# Fitting a nanobody to a tRNA methyltransferase

The site on this target, tRNA 5-hydroxyuridine methyltransferase from Bacillota, posed a mixed chemical problem. Its helices and loops presented aromatic and aliphatic side chains alongside charged ones. A binder had to cover the greasy surface without crowding it, while leaving polar groups either paired or in reach of water.

Target sequence: MEEYAKANAIPIAQPETMRFIEVLIKSTNAKKVLEIGSAIGYSAISMAMCGASVTTIERDENMLSVVRSNIKKYAFDKRIKVLAGDALSVVENLSGTFDFIFLDAAKGQYPEFLPHLLRLLKDGGILVSDNILYRGMVATDELAIRRKTTIIKRLRAYLDTLCHSDELTTAIVPIGDGAAVSVKKSSNRQ

Starting nanobody (VHH) sequence: EVQLLESGGGLVQPGGSLRLSCAASGFTGTPIISSWVRQAPGKGPEWVSGILVYTGSTYYADSVKGRFTISRDNSKNTLYLQMNSLRAEDTAVYYCARLDRDRSGRAEFYRGQGTLVTVSS

Backbone model:
């Protein structure tokens, strides 16, 4: 039992989530993408194939070497930029704006990311927050388990902020383990 | 042990067609992205086309859109590139490439030895 848990320790976006992201990128003609949570580089390469320029963040030095090597061998080194460092620290200091942001990081940190992601997202831009239902535990107390209570509380607070924000229009979509799709409102009638 | 073997290259006149094949053998991982990459003489590598295996979606570099078609035959574990309306600038070594996920979830990149396509009158 522990072997299969270790074999599944590195999550990637589920196929239905990636299909959804493809549709969003193509339908909105998104060109600049920020990804929080590189994992094996699957999502970054997939979004670059859709025509986007992708910035992705990775902390682990061994993974950085592998991801950068693969990007160069695929000839995507002009389309995918890999930023090294702790994701929260990187986004805190990142400047500019993005058309599309894919948040697929540690679920307990989602509330800390949000103010920075809002700053980085252009007006009319899209934020996709993956795995926000957390196997149903966020949606109902009957499924909550004791050692996951802090993550569940933080995800509930994150969703509450997304859904009640004056800056965002948010829908919860039951794809994969749940995704929140948010569009940044124009801050000005101009 | 693991092998990607390209074939189908050769000399062809401008306006002609070629079909490249890439047979895969010895793999234990799961392909997640399959692609063709080319390298013209004296130039850096250029991504040509790819398939997102999980979704089935196909994508093309602007330089080949409308002329090239990528496809897979899962039963033969083979990737194809149909190249039509060939031009002199398509002359390159064409590499089959794939990104696999192993059982530990690591991404592994594989590339074949390449097959030469020469477009010349």
């Amino acid at each position: 039992m522990e072997e299969y848990a270790k074999a599944n320790a590195i999550p990637i976006a589920q196929p239905e989530t990636m299909r959804f992201i493809e549709v969003l990128i193509k339908s909105t003609n998104a060109k600049k993408v920020l990804e929080i949570g590189s994992a094996i580089g699957y999502s970054a390469i997939s979004m670059a194939m859709c025509g986007a320029s992708v910035t992705t963040i990775e902390r682990d030095e061994n993974m950085l070497s592998v991801v950068r090597s693969n990007i160069k061998k695929y000839a995507f080194d002009k389309r995918i930029k890999v930023l090294a460092g702790d994701a929260l620290s990187v986004v805190e200091n990142l400047s500019g704006t993005f058309d599309f942001i894919f948040l697929d990081a540690a679920k307990g940190q989602y509330p800390e990311f949000l103010p920075h992601l809002l700053r980085l997202l252009k007006d009319g831009g899209i934020l996709v927050s993956d795995n926000i239902l957390y196997r149903g535990m966020v949606a109902t107390d009957e499924l909550a388990i004791r050692r996951k209570t802090t993550i569940i509380k933080r995800l509930r607070a994150y969703l509450d902020t997304l859904c009640h924000s004056d800056e965002l229009t948010t829908a919860i979509v039951p794809i994969g383990d749940g995704a929140a799709v948010s569009v940044k409102k124009s801050s000005n009638r101009q | 042990e693991v092998q990607l073997l390209e074939s189908g290259g050769g000399l062809v006149q401008p306006g002609g067609s070629l079909r490249l094949s890439c047979a895969a053998s010895g793999f234990t991982g799961t392909p997640i992205i399959s692609s063709w990459v080319r390298q013209a003489p004296g130039k850096g590598p250029e991504w040509v086309s790819g398939i997102l295996v999980y979704t089935g979606s196909t994508y093309y570099a602007d330089s080949v859109k409308g002329r090239f078609t990528i496809s897979r035959d899962n039963s033969k574990n083979t990737l194809y590139l149909q190249m039509n309306s060939l031009r002199a600038e398509d002359t390159a070594v064409y590499y089959c490439a794939r990104l696999d996920r192993d059982r530990s979830g690591r991404a592994e990149f594989y590339r074949g030895q390449g097959t030469l396509v020469t477009v010349s009158s």

All structures and outcomes described here were predicted by computation, and none was measured. Each design was compared with the best one so far, called the reference. Residues are numbered sequentially along each chain, not by an antibody scheme.

## 1. A97R and A107Y

The A97R/A107Y mutant was predicted to bind far less avidly than the starting design, which remained the reference. In the binder's CDR3, A97 had grazed target Y74 and A107 had rested against target I40. With both enlarged, the nanobody could not be placed reliably. Crowding or a buried charge may have been responsible, but this design could not separate the two replacements.

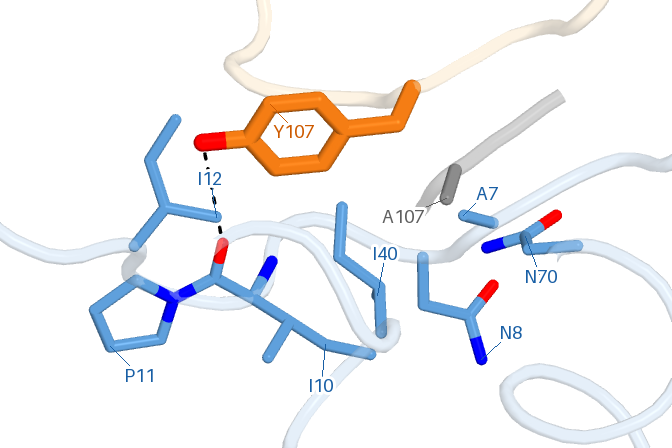
Binder A107Y, with the old side chain in gray, the new one in orange, and target residues including I10, I12 and I40 in blue. These views use one predicted model apiece and draw its polar contacts as dashes; the description keeps to bonds found in a majority of the models.

## 2. F109I

Predicted binding under F109I was improved, and this design became the reference. In CDR3, F109 had lain against target K73 and Y74. Isoleucine kept those contacts, reached target N70, and formed a hydrogen bond from its backbone to K73. The smaller, branched side chain perhaps let the loop settle closer to the helix.

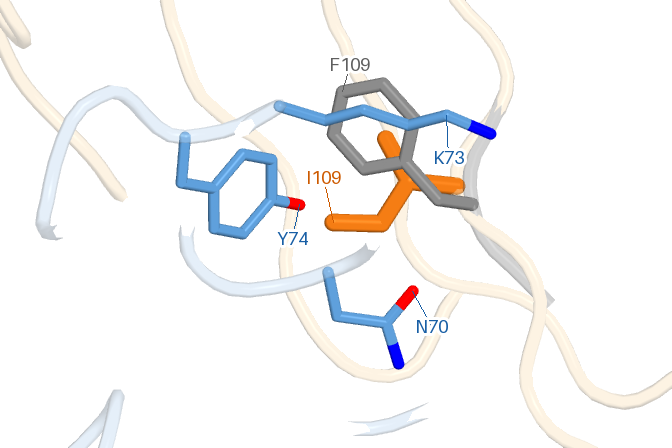
Binder F109I with target N70, K73 and Y74.

## 3. T55L

Here T55L sharply lowered modelled binding and was dropped. In CDR2, T55 had nestled against target R19 and E22, hydrogen-bonding to E22 and, through its backbone, to R19. The leucine variant gave no dependable pose. Leucine is larger and lacks a hydroxyl, so it probably suited this charged patch poorly.

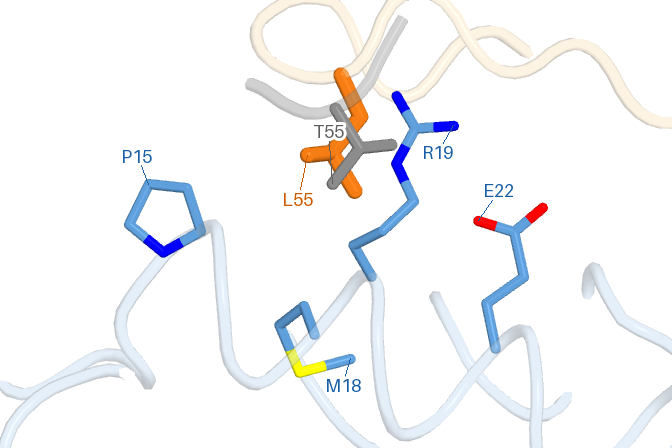
Binder T55L with target P15, M18, R19 and E22.

## 4. T30S and E108R

The expected effect of T30S with E108R on affinity was detrimental, and neither was kept. Binder position 30, in CDR1, made no lasting contact with either side chain. In CDR3, E108 had brushed target N70, whereas arginine brought a positive charge near target K73. Repulsion was a plausible cause, although E108R was never tested alone.

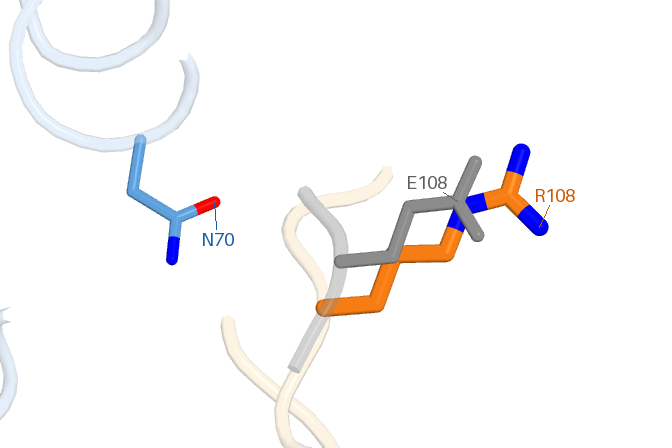
Binder E108R beside target N70.

## 5. Y54G and Y59W

The Y54G/Y59W mutant was predicted to bind much less avidly than the reference and was set aside. In CDR2, Y54 had covered target I12 and P15, while Y59 had hydrogen-bonded to target E22 and leaned on E22, K26, M49 and C50. No convincing complex emerged afterward. Glycine removed a ring, and tryptophan added bulk while removing a hydroxyl; either could have mattered.

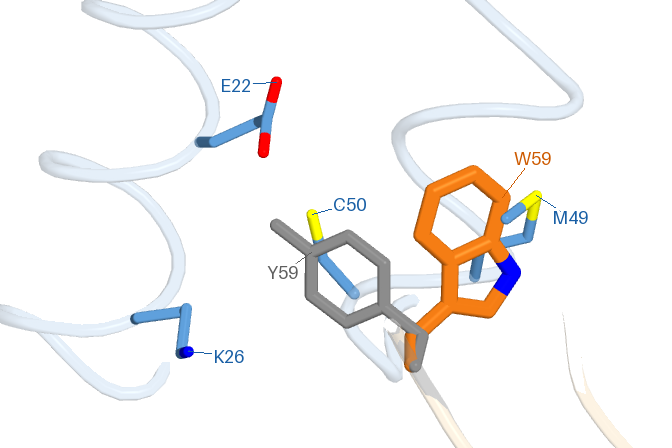
Binder Y59W, laid onto the earlier design's pose, with target E22, K26, M49 and C50.

## 6. S104D

Computed binding under S104D was improved, so the replacement joined F109I in the reference. Neither serine nor aspartate at this CDR3 position touched the target consistently, and the contacts did not explain the gain. An influence on loop shape or longer-range electrostatics was possible.

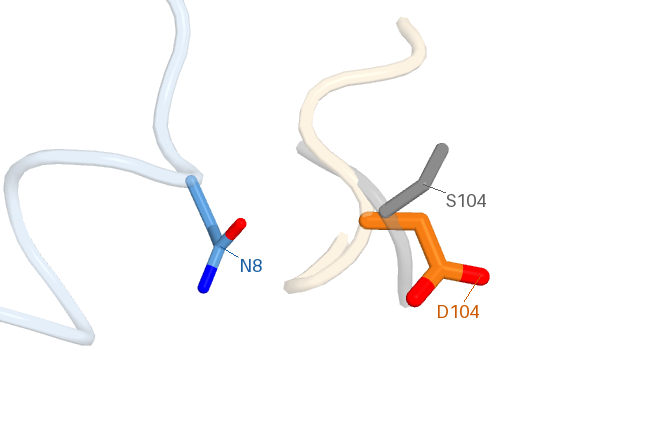
Binder S104D with target N8.

## 7. A97V and A107Y

Here A97V with A107Y raised predicted binding, and both were carried forward. Binder A97 had contacted target Y74, and valine reached K73 as well. Binder Y107 retained alanine's contact with target I40, added I12, and hydrogen-bonded to the backbone of I10. Elsewhere, binder V37 and L99 gained packing against target A75 and Y74, respectively, while binder I109 lost its backbone bond to target K73.

Fuller packing probably helped, though the credit belonged to the pair. Because A107Y was also present in design 1, arginine at position 97 became the likelier cause of that earlier loss.

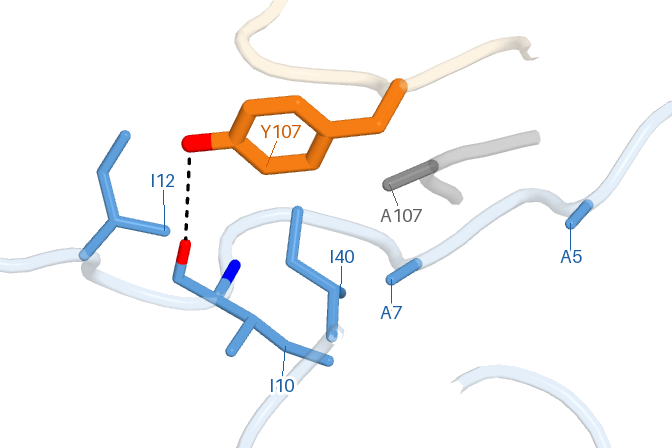
Binder A107Y with target A5, A7, I10, I12 and I40.

## 8. V97T and Y107V

The modelled effect of V97T with Y107V on affinity was strongly detrimental, and the reference stood. Threonine, shaped like valine but polar, only skimmed target K73 and Y74. Binder V107 still met target I12 and I40 but had no hydroxyl for the I10 backbone. The packing that binder V37 and L99 had gained also disappeared. Either replacement might have loosened the fit.

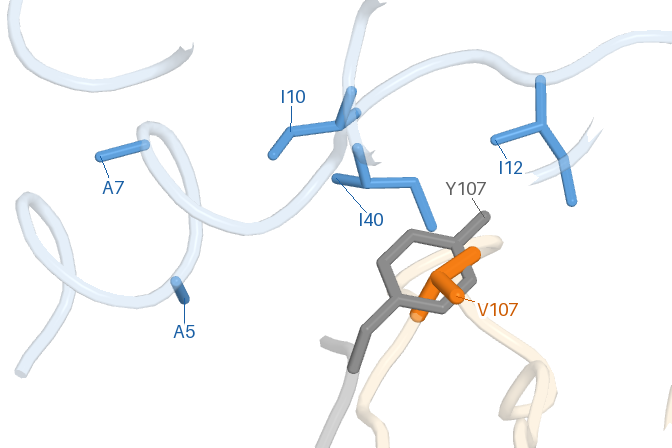
Binder Y107V with target residues including I10, I12 and I40.

## 9. Y54V

The Y54V mutant was expected to bind less avidly than the reference and was not retained. Both side chains at this CDR2 position touched target P15, so no lost partner accounted for the decline. Aromatic rings often stack well against proline, and valine may have offered a poorer surface.

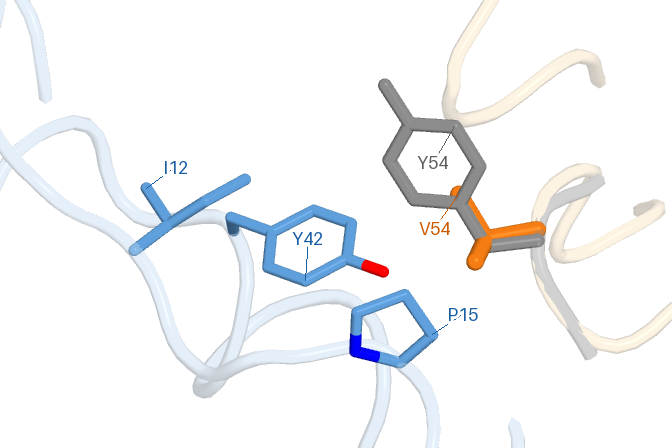
Binder Y54V with target I12, P15 and Y42.

## 10. R106S

Predicted binding under R106S was essentially preserved, and the reference kept its arginine. In CDR3, R106 had touched and hydrogen-bonded to target N8, whereas serine found no regular partner. Binder V37 also lost contact with target A75. These interactions apparently contributed little, perhaps because water could satisfy N8 about as well as arginine did.

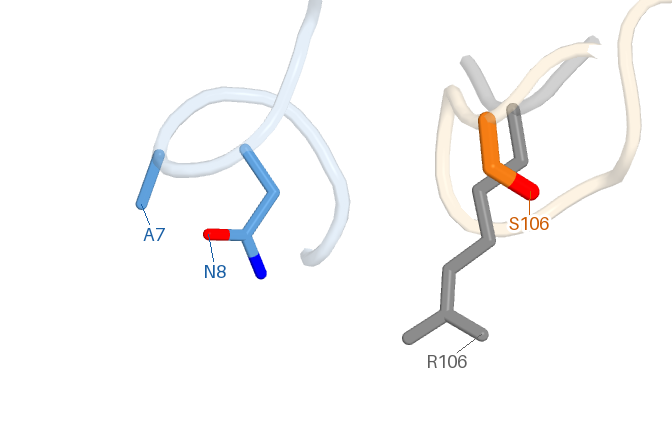
Binder R106S with target A7 and N8.

## 11. S35Y

Here S35Y greatly lowered computed binding and was discarded. The small CDR1 serine had sat directly against target Y74, and with tyrosine there the binding geometry became uncertain. Binder I33, V37, V97, L99 and I109 already surrounded that target ring, probably leaving no room for another.

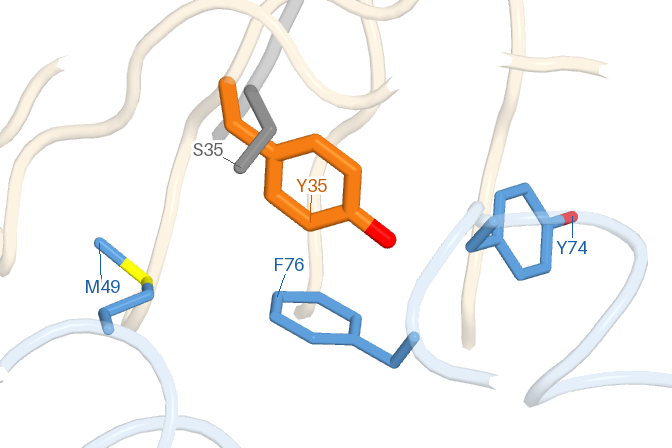
Binder S35Y with target M49, Y74 and F76.

## 12. I32M and L52K

The predicted effect of I32M with L52K on affinity was severely detrimental, so neither was adopted. In CDR1, I32 had pressed against target Y42, while methionine only grazed Y42 and I12. In CDR2, lysine kept leucine's contacts with target S46 and M49 and replaced its packing against E22 with a salt bridge. However, binder T55 lost its hydrogen bond and packing with E22, and binder I33 lost target I45.

Lysine may have displaced an existing partner of E22 while bringing charge onto a greasy surface, though its effect could not be separated from that of I32M.

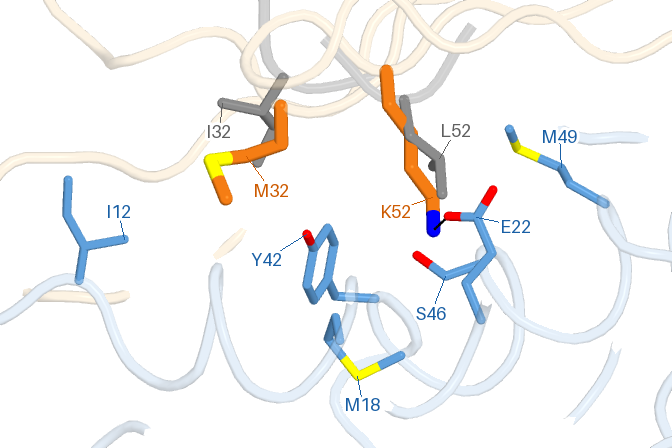
Binder L52K and I32M with target residues including E22, Y42, S46 and M49.

## 13. Y107W

The Y107W mutant was predicted to bind far less avidly, and tyrosine stayed in the reference. Tryptophan still covered target I12 and I40, but the hydrogen bond to the I10 backbone vanished, as did the packing of binder L99 against target Y74. Together with design 8, this suggested that the position needed tyrosine's shape and hydroxyl as well as hydrophobic contact.

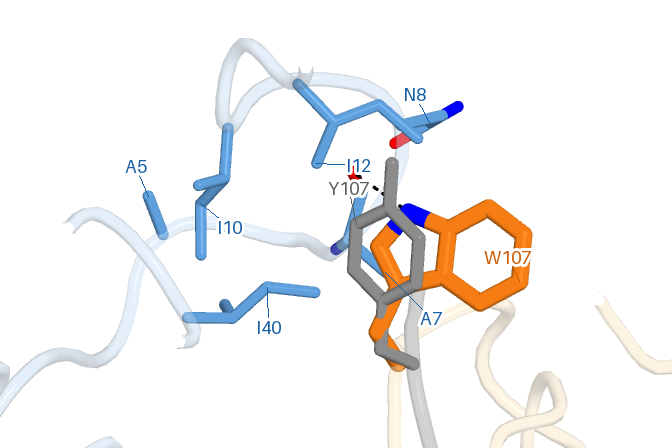
Binder Y107W with target residues including N8, I10, I12 and I40.

## 14. I33M

Modelled binding under I33M was badly impaired, leaving the reference unchanged. In CDR1, methionine reproduced isoleucine's contacts with target Y42, I45, M49 and Y74, including the backbone hydrogen bond to Y74. The losses lay elsewhere: binder P45 left target A75, and binder T55 no longer touched or hydrogen-bonded to target E22. The longer, unbranched chain may have shifted how the whole nanobody sat.

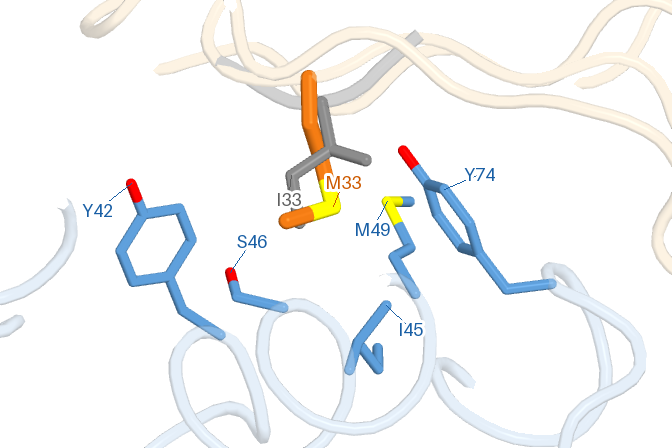
Binder I33M with target Y42, I45, S46, M49 and Y74.

## 15. G50L

Here G50L steeply lowered expected binding and was rejected. In CDR2, G50 had made only glancing contact with target M49, and the leucine variant had no trustworthy placement. Glycine probably provided space or backbone freedom that leucine took away.

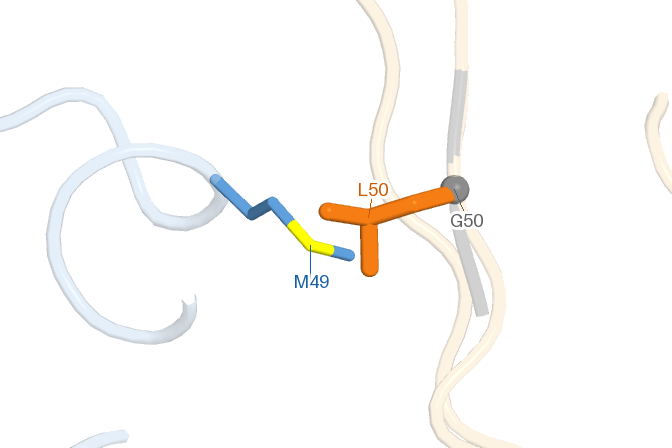
Binder G50L, laid onto the earlier design's pose, with target M49.

## What the predictions favored

The best of the series was design 7, which carried A97V, S104D, A107Y and F109I. It had a confidently modelled interface and was predicted to bind far better than the starting nanobody.

Final sequence: EVQLLESGGGLVQPGGSLRLSCAASGFTGTPIISSWVRQAPGKGPEWVSGILVYTGSTYYADSVKGRFTISRDNSKNTLYLQMNSLRAEDTAVYYCVRLDRDRDGRYEIYRGQGTLVTVSS

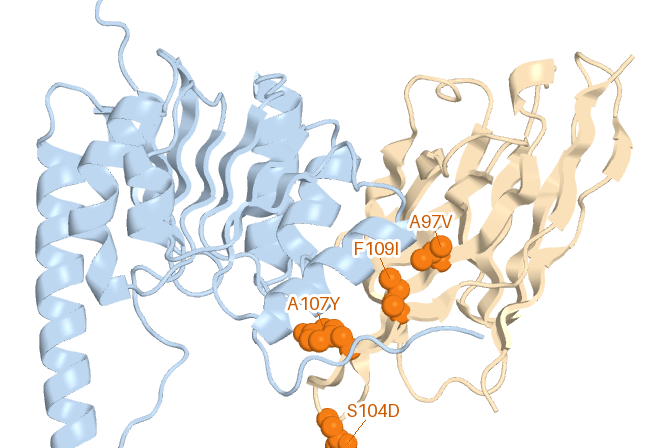
The final complex, with the target in pale blue, the binder in pale orange, and side chains that differ from the start as orange spheres.

The predictions favored a closely fitted hydrophobic core around target Y42, M49 and Y74. The binder supplied it with branched aliphatic residues (I32, I33, L52, V97, L99 and I109), supported by framework V37, P45 and W47, while positions 35 and 50 stayed small. Beside that core, the favored arrangement offered the hydroxyls of binder T55, S57 and Y59 to target E22, an aromatic ring at binder position 54 to target P15, and a tyrosine at binder position 107 to the target I10 backbone. Aspartate was preferred to serine at binder position 104 for unclear reasons, whereas R106 appeared dispensable.

The predictions argued against bulk at binder positions 35 and 50, methionine at 33, and trading the hydroxyl at 55 or 107 for more hydrophobic surface. More tentatively, since those replacements came in pairs, they also disfavored positive charge at 52, 97 and 108.